The target is the S1 motif domain of the rRNA biogenesis protein RRP5 from Arabidopsis thaliana.

Target sequence: GQCVIGYVYKVDKEWVWLAVSRNVTARIFILDTSCKAHELEEFERRFPIGKAVSGYVLTYNKEKKTLRLVQR

Starting antibody Fv, numbered sequentially along its heavy (H:) and light (L:) chains: VH: EVQLVQSGAEVKKPGSSVKVSCKASGGTFNNYDVSWVRQAPGQGLEWMGVILPKFGLINYAQKFQGRVTITADESTSTAYMELSSLRSEDTAVYYCAREELRSRGARNLNYWGQGTLVTVSS VL: NFMLTQPHSVSESPGKTVTISCTRSSGSIEFYYVQWYQQRPGSAPTTVIYDDNKRASGVPDRFSGSIDSSSNSASLTISGLKTEDEADYYCQSEDHSTDADVFGGGTKLTVL

The predicted pose of the binder on its target:
């Protein structure tokens, strides 16, 4: 439930990847973003490199230091 | 045109460390990630880790966690990879490789250095 | 954690078509981008295909990439084989759990 902010460093087929700190990353599944249905075709335009993105922590992998976030 | 020039070959003893440099020319240094990939003689490619200087983000392959340190110096346009506690199986050609950051897609390592042979022997 | 499995070697005659497979051991390959790299003896690798099926700059259109979800594999297809295509070929994809790159074991292509 904690709110986290990160910066987009990569967008792959189904995930937005965020730099949170030097050694912590986050990712958001595209269907868990705030994007509307008509925006999914051009999903990468919504998340340009460097954009600040926030979300709520769903899970955290301590070994890999990777958060999974949701915006819904 | 992006070009990557690596430091010269090294011969090292077991238990020591090696630091390989990778100097970039062309393009804006912080607009590219820098990956390190090694290749033992007669073997395949093995990813070691990446640094994204724009974000200060570093990610190491699990196998090398604790032994590898990847750094970058924007002022000299140079990335470094240091591997410690060397063993004979660390004998390999070490490559730096870069991709310009883009909004979509996985890492595509489209610029490679010439490689640096590191030989670990007694 | 996953592996990308390639045949150790393939061979074919000039002018013919060869396909090199790359099978992902876990996770559905359709959800991950696959890259292909060519490495000639004594040289650094170069990209031939990225993002599954896009050719890198300067790569002839006789090189193509594809994904087969039913076999959970990617393929590099080279038509009109030339002797200069003789090289090692590596597929590469990501491990989303670690954001790490994974390379296949490599395939030696011999053009007879």
């Amino acid at each position: 439930g904690q709110c986290v902010i990160g910066y987009v460093y990569k967008v792959d087929k189904e995930w937005v990847w965020l730099a949170v700190s030097r050694n912590v990353t986050a990712r958001i599944f595209i269907l868990d973003t705030s994007c509307k249905a008509h925006e999914l075709e051009e999903f990468e335009r919504r998340f340009p490199i460097g954009k600040a993105v926030s979300g709520y922590v769903l899970t955290y992998n301590k070994e890999k230091k990777t958060l999974r976030l949701v915006q819904r | 045109e992006v070009q990557l020039v690596q430091s010269g070959a090294e011969v090292k003893k077991p238990g020591s460390s090696v630091k390989v440099s990778c100097k970039a020319s062309g393009g804006t240094f912080n607009n590219y990630d820098v990956s390190w990939v090694r290749q033992a003689p007669g073997q395949g490619l093995e990813w070691m880790g990446v640094i994204l200087p724009k974000f200060g983000l570093i990610n190491y392959a699990q196998k090398f966690q604790g032994r590898v340190t990847i750094t970058a110096d924007e002022s000299t346009s140079t990335a470094y990879m240091e591997l410690s506690s060397l063993r004979s199986e660390d004998t390999a050609v070490y490559y730096c490789a870069r991709e310009e950051l883009r909004s979509r897609g996985a890492r595509n390592l489209n610029y490679w250095g010439q490689g640096t042979l590191v030989t670990v022997s007694s | 954690n996953f592996m990308l499995t390639q045949p150790h070697s393939v061979s074919e005659s000039p002018g013919k078509t060869v396909t090199i497979s790359c099978t992902r051991s876990s996770g559905s390959i359709e959800f991950y981008y696959v890259q292909w790299y060519q490495q000639r003896p004594g040289s650094a690798p170069t990209t031939v295909i990225y993002d599954d099926n896009k050719r890198a700059s300067g790569v002839p259109d006789r090189f193509s990439g594809s994904i087969d979800s039913s076999s959970n594999s990617a393929s590099l297809t080279i038509s009109g084989l030339k002797t200069e295509d003789e090289a090692d070929y590596y597929c590469q994809s990501e491990d989303h759990s670690t954001d790490a790159d994974v390379f296949g074991g490599g395939t030696k292509l011999t053009v007879l």

All structures and outcomes here are computed predictions, not experimental measurements.

## Trial 1

H:L57 rests against target Y9 and T25, H:S103 grazes the target, and L:Y32 makes a backbone hydrogen bond to target K13. What happens with H:L57Y, H:S103L and L:Y32F?

The variant is predicted to bind far more weakly, so the starting design remains the parent sequence. No reliable pose emerges. Tyrosine may be too bulky at H:57, though any of the mutations could contribute.

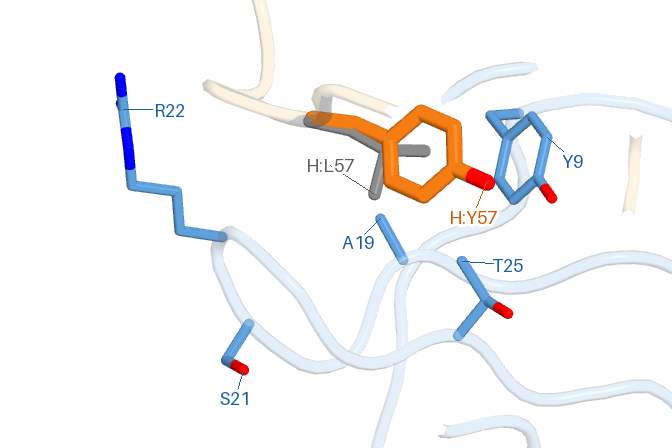
H:L57Y overlaid on the parent's pose near target Y9 and T25, with the old side chain gray, the new one orange and target residues blue. Dashes in these pictures mark polar contacts in a single prediction; some don't hold up in repeat predictions, and the text doesn't count them.

## Trial 2

L:S97 barely reaches target K64, while L:D99 lies against target Y9 and W17 and forms a salt bridge with K10. What if L:S97D and L:D99E accompany L:Y32S, at the backbone bond to target K13?

The prediction is tighter binding, and this becomes the parent sequence. L:S32 and L:E99 preserve their predecessors' contacts, and L:D97 adds a backbone hydrogen bond to target K64. That bond, and an acid near basic residues, may outweigh some packing lost elsewhere.

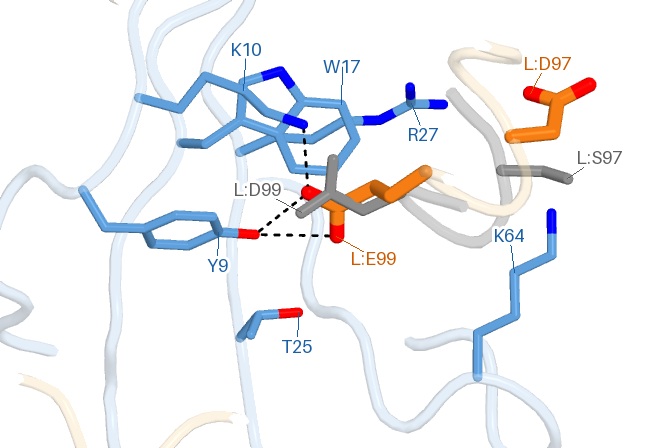
L:D99E and L:S97D among target Y9, K10, W17, R27 and K64.

## Trial 3

H:L52, H:F55 and H:L57 gather around target Y9, with the phenylalanine also covering V8, A19 and I49. How does this patch take H:L52V, H:F55Y and H:L57Y?

Predicted binding is far weaker, and the antibody cannot be placed with confidence. Extra bulk and hydroxyl groups may fit poorly on this largely nonpolar surface.

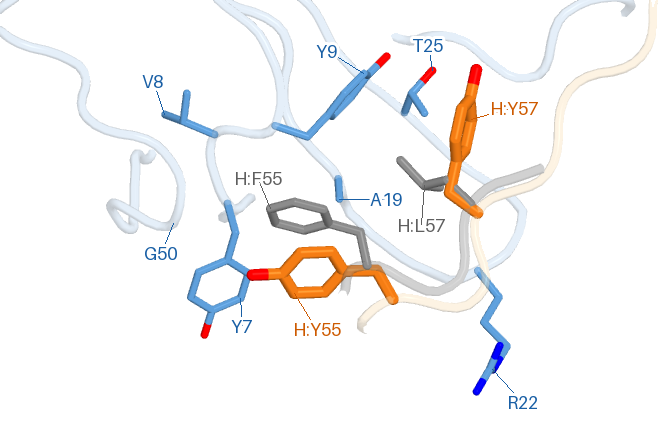
H:F55Y and H:L57Y overlaid on the parent's pose near target V8, Y9, A19 and T25.

## Trial 4

H:L52 leans on target Y9, and L:D97 has its backbone bond to target K64. What do H:L52V and L:D97S do?

The pair is predicted to bind more weakly. H:V52 has no lasting contact, L:S97 only brushes K64, and L:E99 stops packing against Y9. Both the shorter side chain and the lost charge are plausible causes.

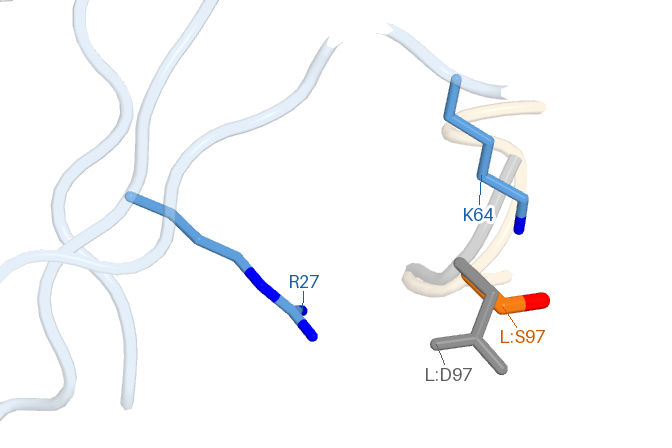
L:D97S beside target R27 and K64.

## Trial 5

H:L57 spans target Y9, A19 and T25. Does its isomer, H:L57I, make a difference when paired with L:D97A at the bond to target K64?

It does: the variant is expected to bind more weakly. H:I57 retains only Y9, against which L:E99 no longer packs. L:A97 keeps the backbone bond, which suggests that the cost lies in reduced packing or the missing acid.

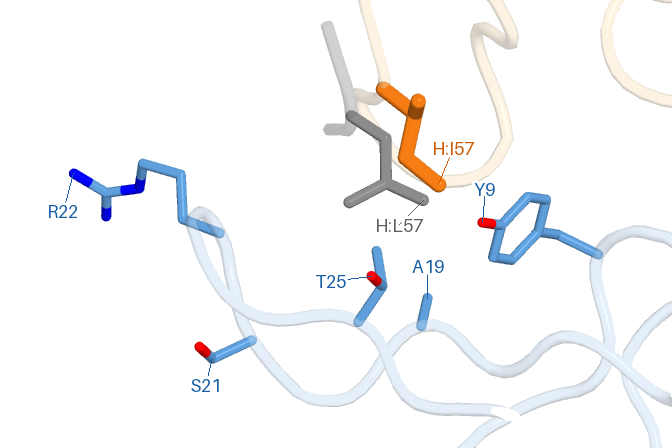
H:L57I near target Y9, A19 and T25.

## Trial 6

H:F55 covers the nonpolar patch, L:E30 has a backbone bond to target K13, and L:H96 hydrogen-bonds to target D12 while touching W15. What follows from H:F55M, L:E30W and L:H96Y?

Far weaker binding is predicted, with no trustworthy pose. Methionine lacks phenylalanine's flat face and tyrosine is larger than histidine, so several contacts may fail together.

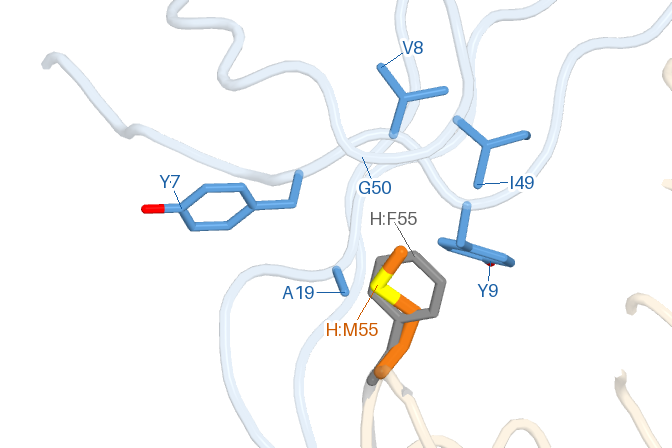
H:F55M among target V8, Y9, A19 and I49.

## Trial 7

H:T28 has no steady partner, H:G56 skims target R22, and L:E94 forms a salt bridge with target K10 while close to the like-charged D12. Where do H:T28S, H:G56D and L:E94G leave the balance?

This design is predicted to bind far more weakly. H:D56 gains a salt bridge to R22, but L:G94 loses contact and L:E99 also lets go of K10. Leaving that lysine without these partners probably costs more than the new bridge supplies.

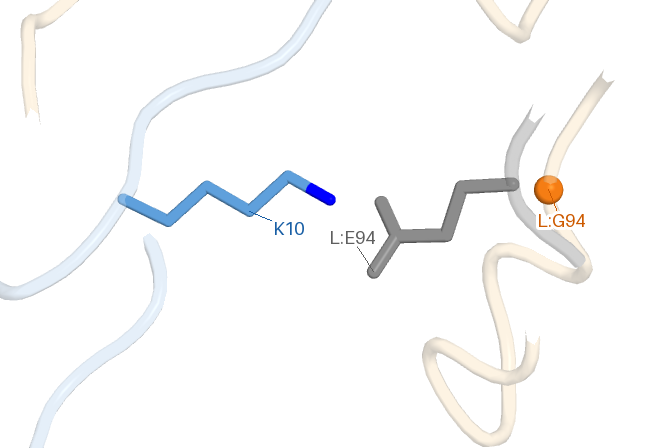
L:E94G beside target K10.

## Trial 8

H:R102 and H:G105 only skirt the target, whereas H:L57 sits on its Y9, A19 and T25. What comes of H:L57R, H:R102Y and H:G105Y?

Modelled binding weakens. H:R57 keeps Y9 and T25, and H:F55 gains target G50, but neither tyrosine finds a firm contact. A charge beside the nonpolar patch may be unwelcome, though the contacts do not settle it.

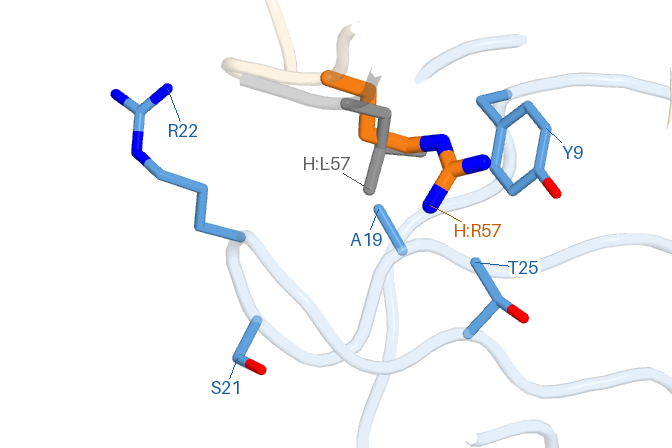
H:L57R near target Y9, A19, R22 and T25.

## Trial 9

H:K54 just reaches target I49, beside the patch held by H:F55 and H:L57. How do H:K54R, H:F55E and H:L57Y fare?

The antibody is predicted to bind far more weakly and has no dependable pose. Burying glutamate in place of phenylalanine is probably costly, and tyrosine at H:57 is again a suspect.

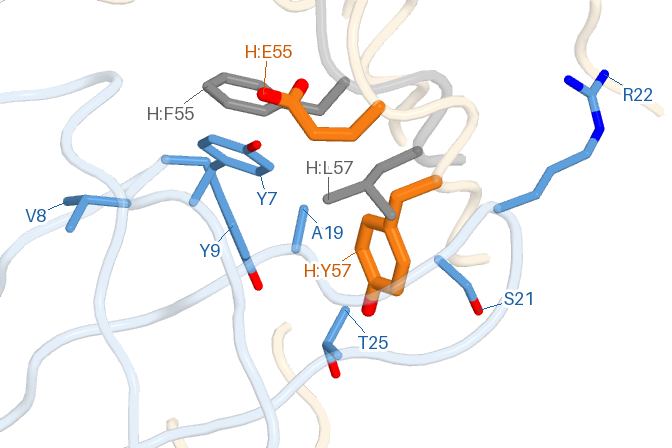
H:F55E and H:L57Y overlaid on the parent's pose near target V8, Y9, A19 and T25.

## Trial 10

H:L57 contacts target Y9, A19 and T25, while L:T98 hardly meets target K64. What about H:L57V with L:T98E?

This variant is predicted to bind more tightly and becomes the parent sequence. H:V57 holds Y9 and T25, and L:E98 makes a backbone bond to K64. L:E99 leaves target Y9 and K10 to lie against K64 and hydrogen-bond to T66. The gain may come from this regrouping of acids around K64, though valine could share the credit.

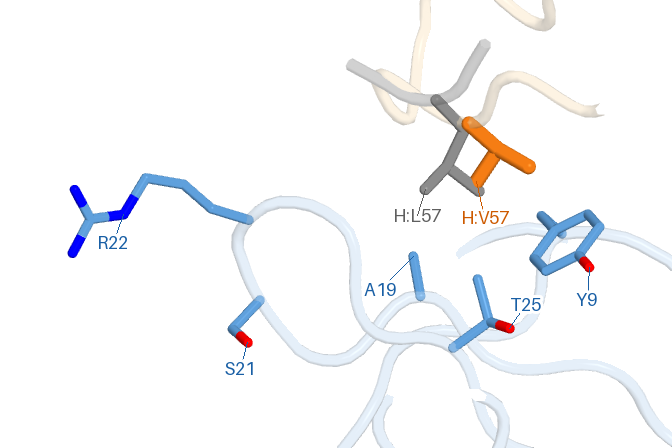
H:L57V near target Y9, A19 and T25.

## Trial 11

H:R104 lies against target E44. L:H96 touches target W15 and W17, with a hydrogen bond to D12 and a backbone bond to R27. Do H:R104K and L:H96F change anything?

Yes, computed binding is weaker. Both new residues keep the packing, but L:F96 makes neither hydrogen bond. Histidine's polar ring therefore seems to offer more than shape alone.

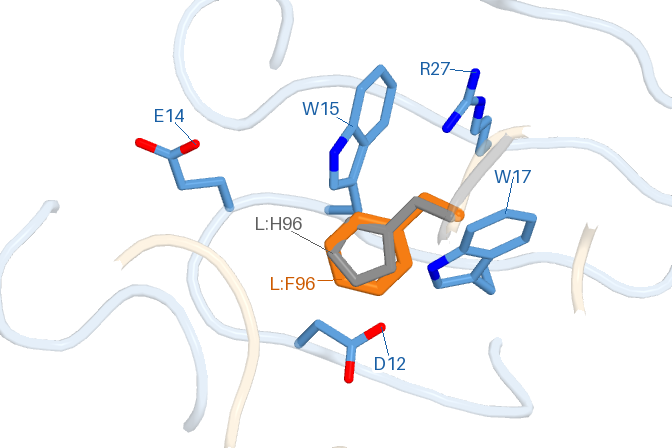
L:H96F among target D12, W15, W17 and R27.

## Trial 12

H:L52 presses on target Y9, and L:E30 bonds through the backbone to target K13. What is the effect of H:L52G and L:E30R?

The design is predicted to bind far more weakly. It adopts a different pose, with H:G52 grazing target E63 and L:R30 bonding to the backbone of target H38. Losing the leucine and placing a positive charge near K13 may both undermine the original arrangement.

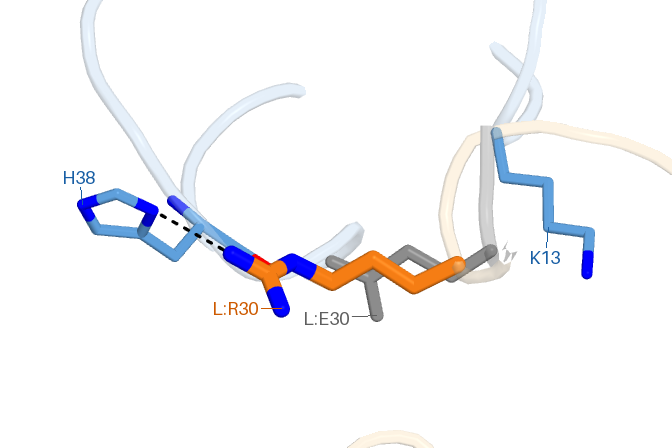
L:E30R with target K13 and H38, the parent overlaid on the variant's pose.

## Trial 13

H:R104 meets target E44, while L:S32 and L:E98 make backbone bonds to target K13 and K64. What do H:R104F, L:S32Y and L:E98T bring?

They bring far weaker predicted binding. H:F104 adds packing on target V11 and D12, and L:T98 keeps its bond, but L:Y32 loses the bond to K13 and L:E99 the one to target T66. These losses and the missing acid may outweigh the contacts gained.

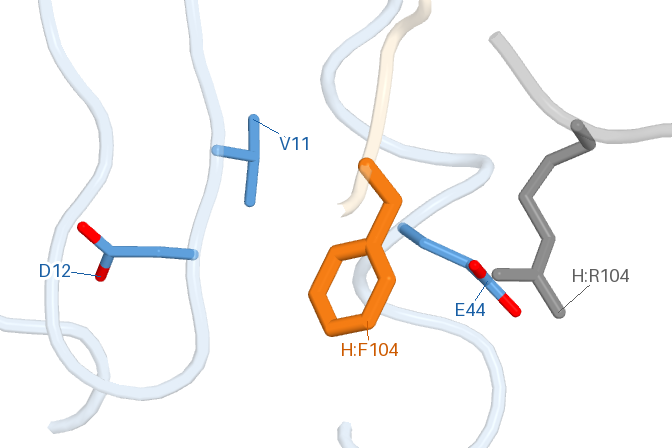
H:R104F with target V11, D12 and E44, the parent overlaid on the variant's pose.

## Trial 14

L:E94 and L:D97 now form salt bridges with target K10 and R27, and H:L101 brushes target Y9. How does the complex respond to H:L101I, L:E94Y and L:D97Q?

Binding is computed to be far weaker, and the pose is uncertain. Neither tyrosine nor glutamine can replace a salt bridge, which is a likely explanation.

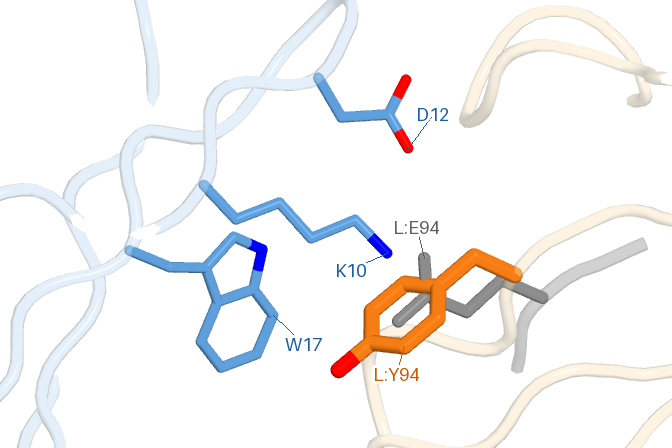
L:E94Y near target K10, D12 and W17.

## Trial 15

H:K54 has no stable contact, and H:R104 rests on target E44. What should we expect from H:K54R and H:R104Y?

The variant is predicted to bind more tightly and takes over as the parent sequence. H:Y104 lies against E41 and R45 on the target's helix and hydrogen-bonds to R45, while L:Y33 gains target L40. Tyrosine may suit this mix of charges better than arginine. H:R54 only skims target I49 and G50, but its share cannot be separated.

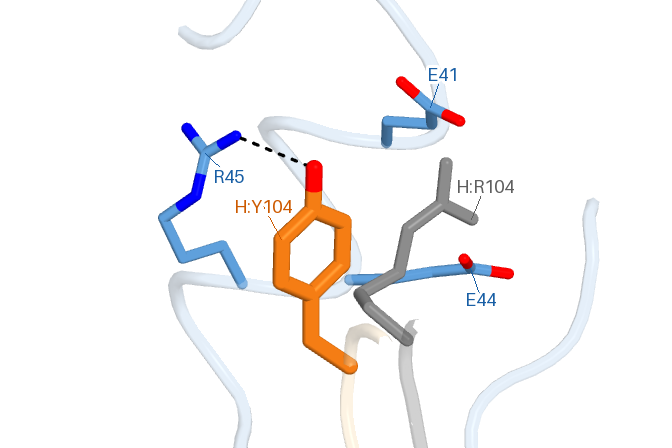
H:R104Y beside target E41, E44 and R45.

## Trial 16

With H:Y104 on that helix and L:S32 now only grazing target K13, what results from H:Y104P and L:S32Y?

Predicted binding becomes far weaker, with no convincing pose. Proline cannot supply tyrosine's ring or hydroxyl and may distort the loop, while extra bulk at L:32 may add to the cost.

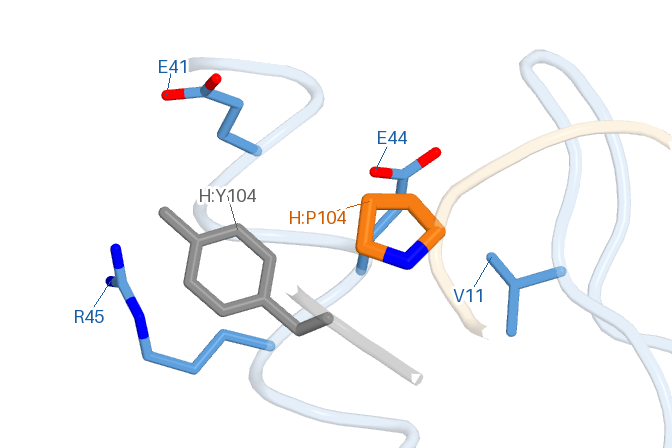
H:Y104P overlaid on the parent's pose near target E41, E44 and R45.

## Trial 17

H:R102 forms a salt bridge with target E44, L:D97 forms one with target R27, and L:S32 sits at the edge of target K13. What if they undergo H:R102K, L:D97L and L:S32Y?

The antibody is expected to bind far more weakly, and its placement is unresolved. Lysine keeps the positive charge, so the lost acid and the returning tyrosine seem the likelier causes.

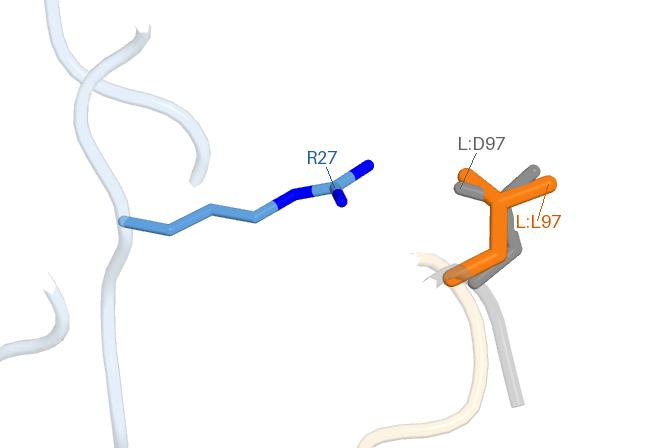
L:D97L beside target R27.

## Trial 18

H:F55 covers the patch around target Y9, L:F31 touches target E14, and L:E94 pairs with target K10. Where do H:F55P, L:F31Y and L:E94S lead?

They lead to far weaker predicted binding and no reliable pose. Removing both a broad nonpolar contact and a salt bridge is probably more than the interface can absorb.

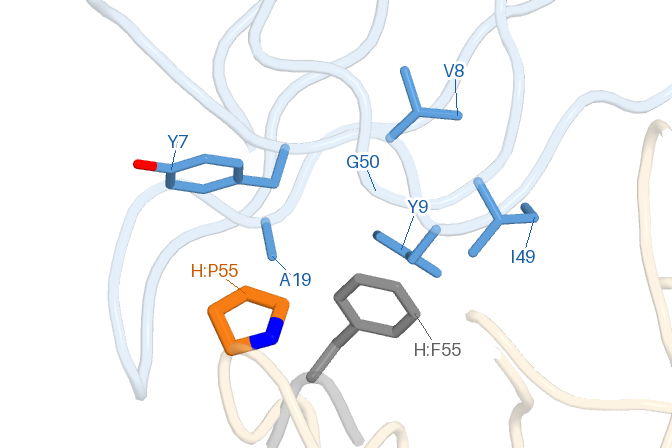
H:F55P among target V8, Y9, A19, I49 and G50.

## What the target wants

The best design comes from trial 15 and is predicted to bind far more tightly than the start. It carries H:K54R, H:L57V, H:R104Y, L:Y32S, L:S97D, L:T98E and L:D99E.

Final sequence: VH: EVQLVQSGAEVKKPGSSVKVSCKASGGTFNNYDVSWVRQAPGQGLEWMGVILPRFGVINYAQKFQGRVTITADESTSTAYMELSSLRSEDTAVYYCAREELRSYGARNLNYWGQGTLVTVSS VL: NFMLTQPHSVSESPGKTVTISCTRSSGSIEFSYVQWYQQRPGSAPTTVIYDDNKRASGVPDRFSGSIDSSSNSASLTISGLKTEDEADYYCQSEDHDEEADVFGGGTKLTVL

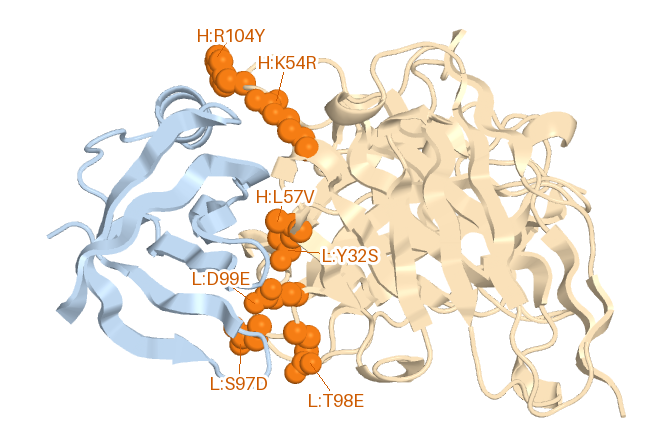
The final complex, with the target pale blue, the binder pale orange and side chains that differ from the start as orange spheres.

Because mutations always come in groups, each preference is an inference. Around target Y9, the predictions favor nonpolar side chains: leucine at H:52, phenylalanine at H:55 and a compact valine at H:57. On the target's helix, they favor tyrosine at H:104 against E41 and R45, and arginine at H:102 opposite E44.

In the light chain, they favor acids facing the target's bases: L:E94 with K10, L:D97 with R27, and L:E98 and L:E99 around K64. L:E30 and L:D52 hold target K13, with a small serine nearby at L:32, and L:H96 combines packing on the target's tryptophans with hydrogen bonds to D12 and E14.

The predictions disfavor designs that replace H:F55 or L:H96, shorten H:L52, remove those acids, or put tyrosine at H:57, an aromatic ring at L:32 or proline at H:104.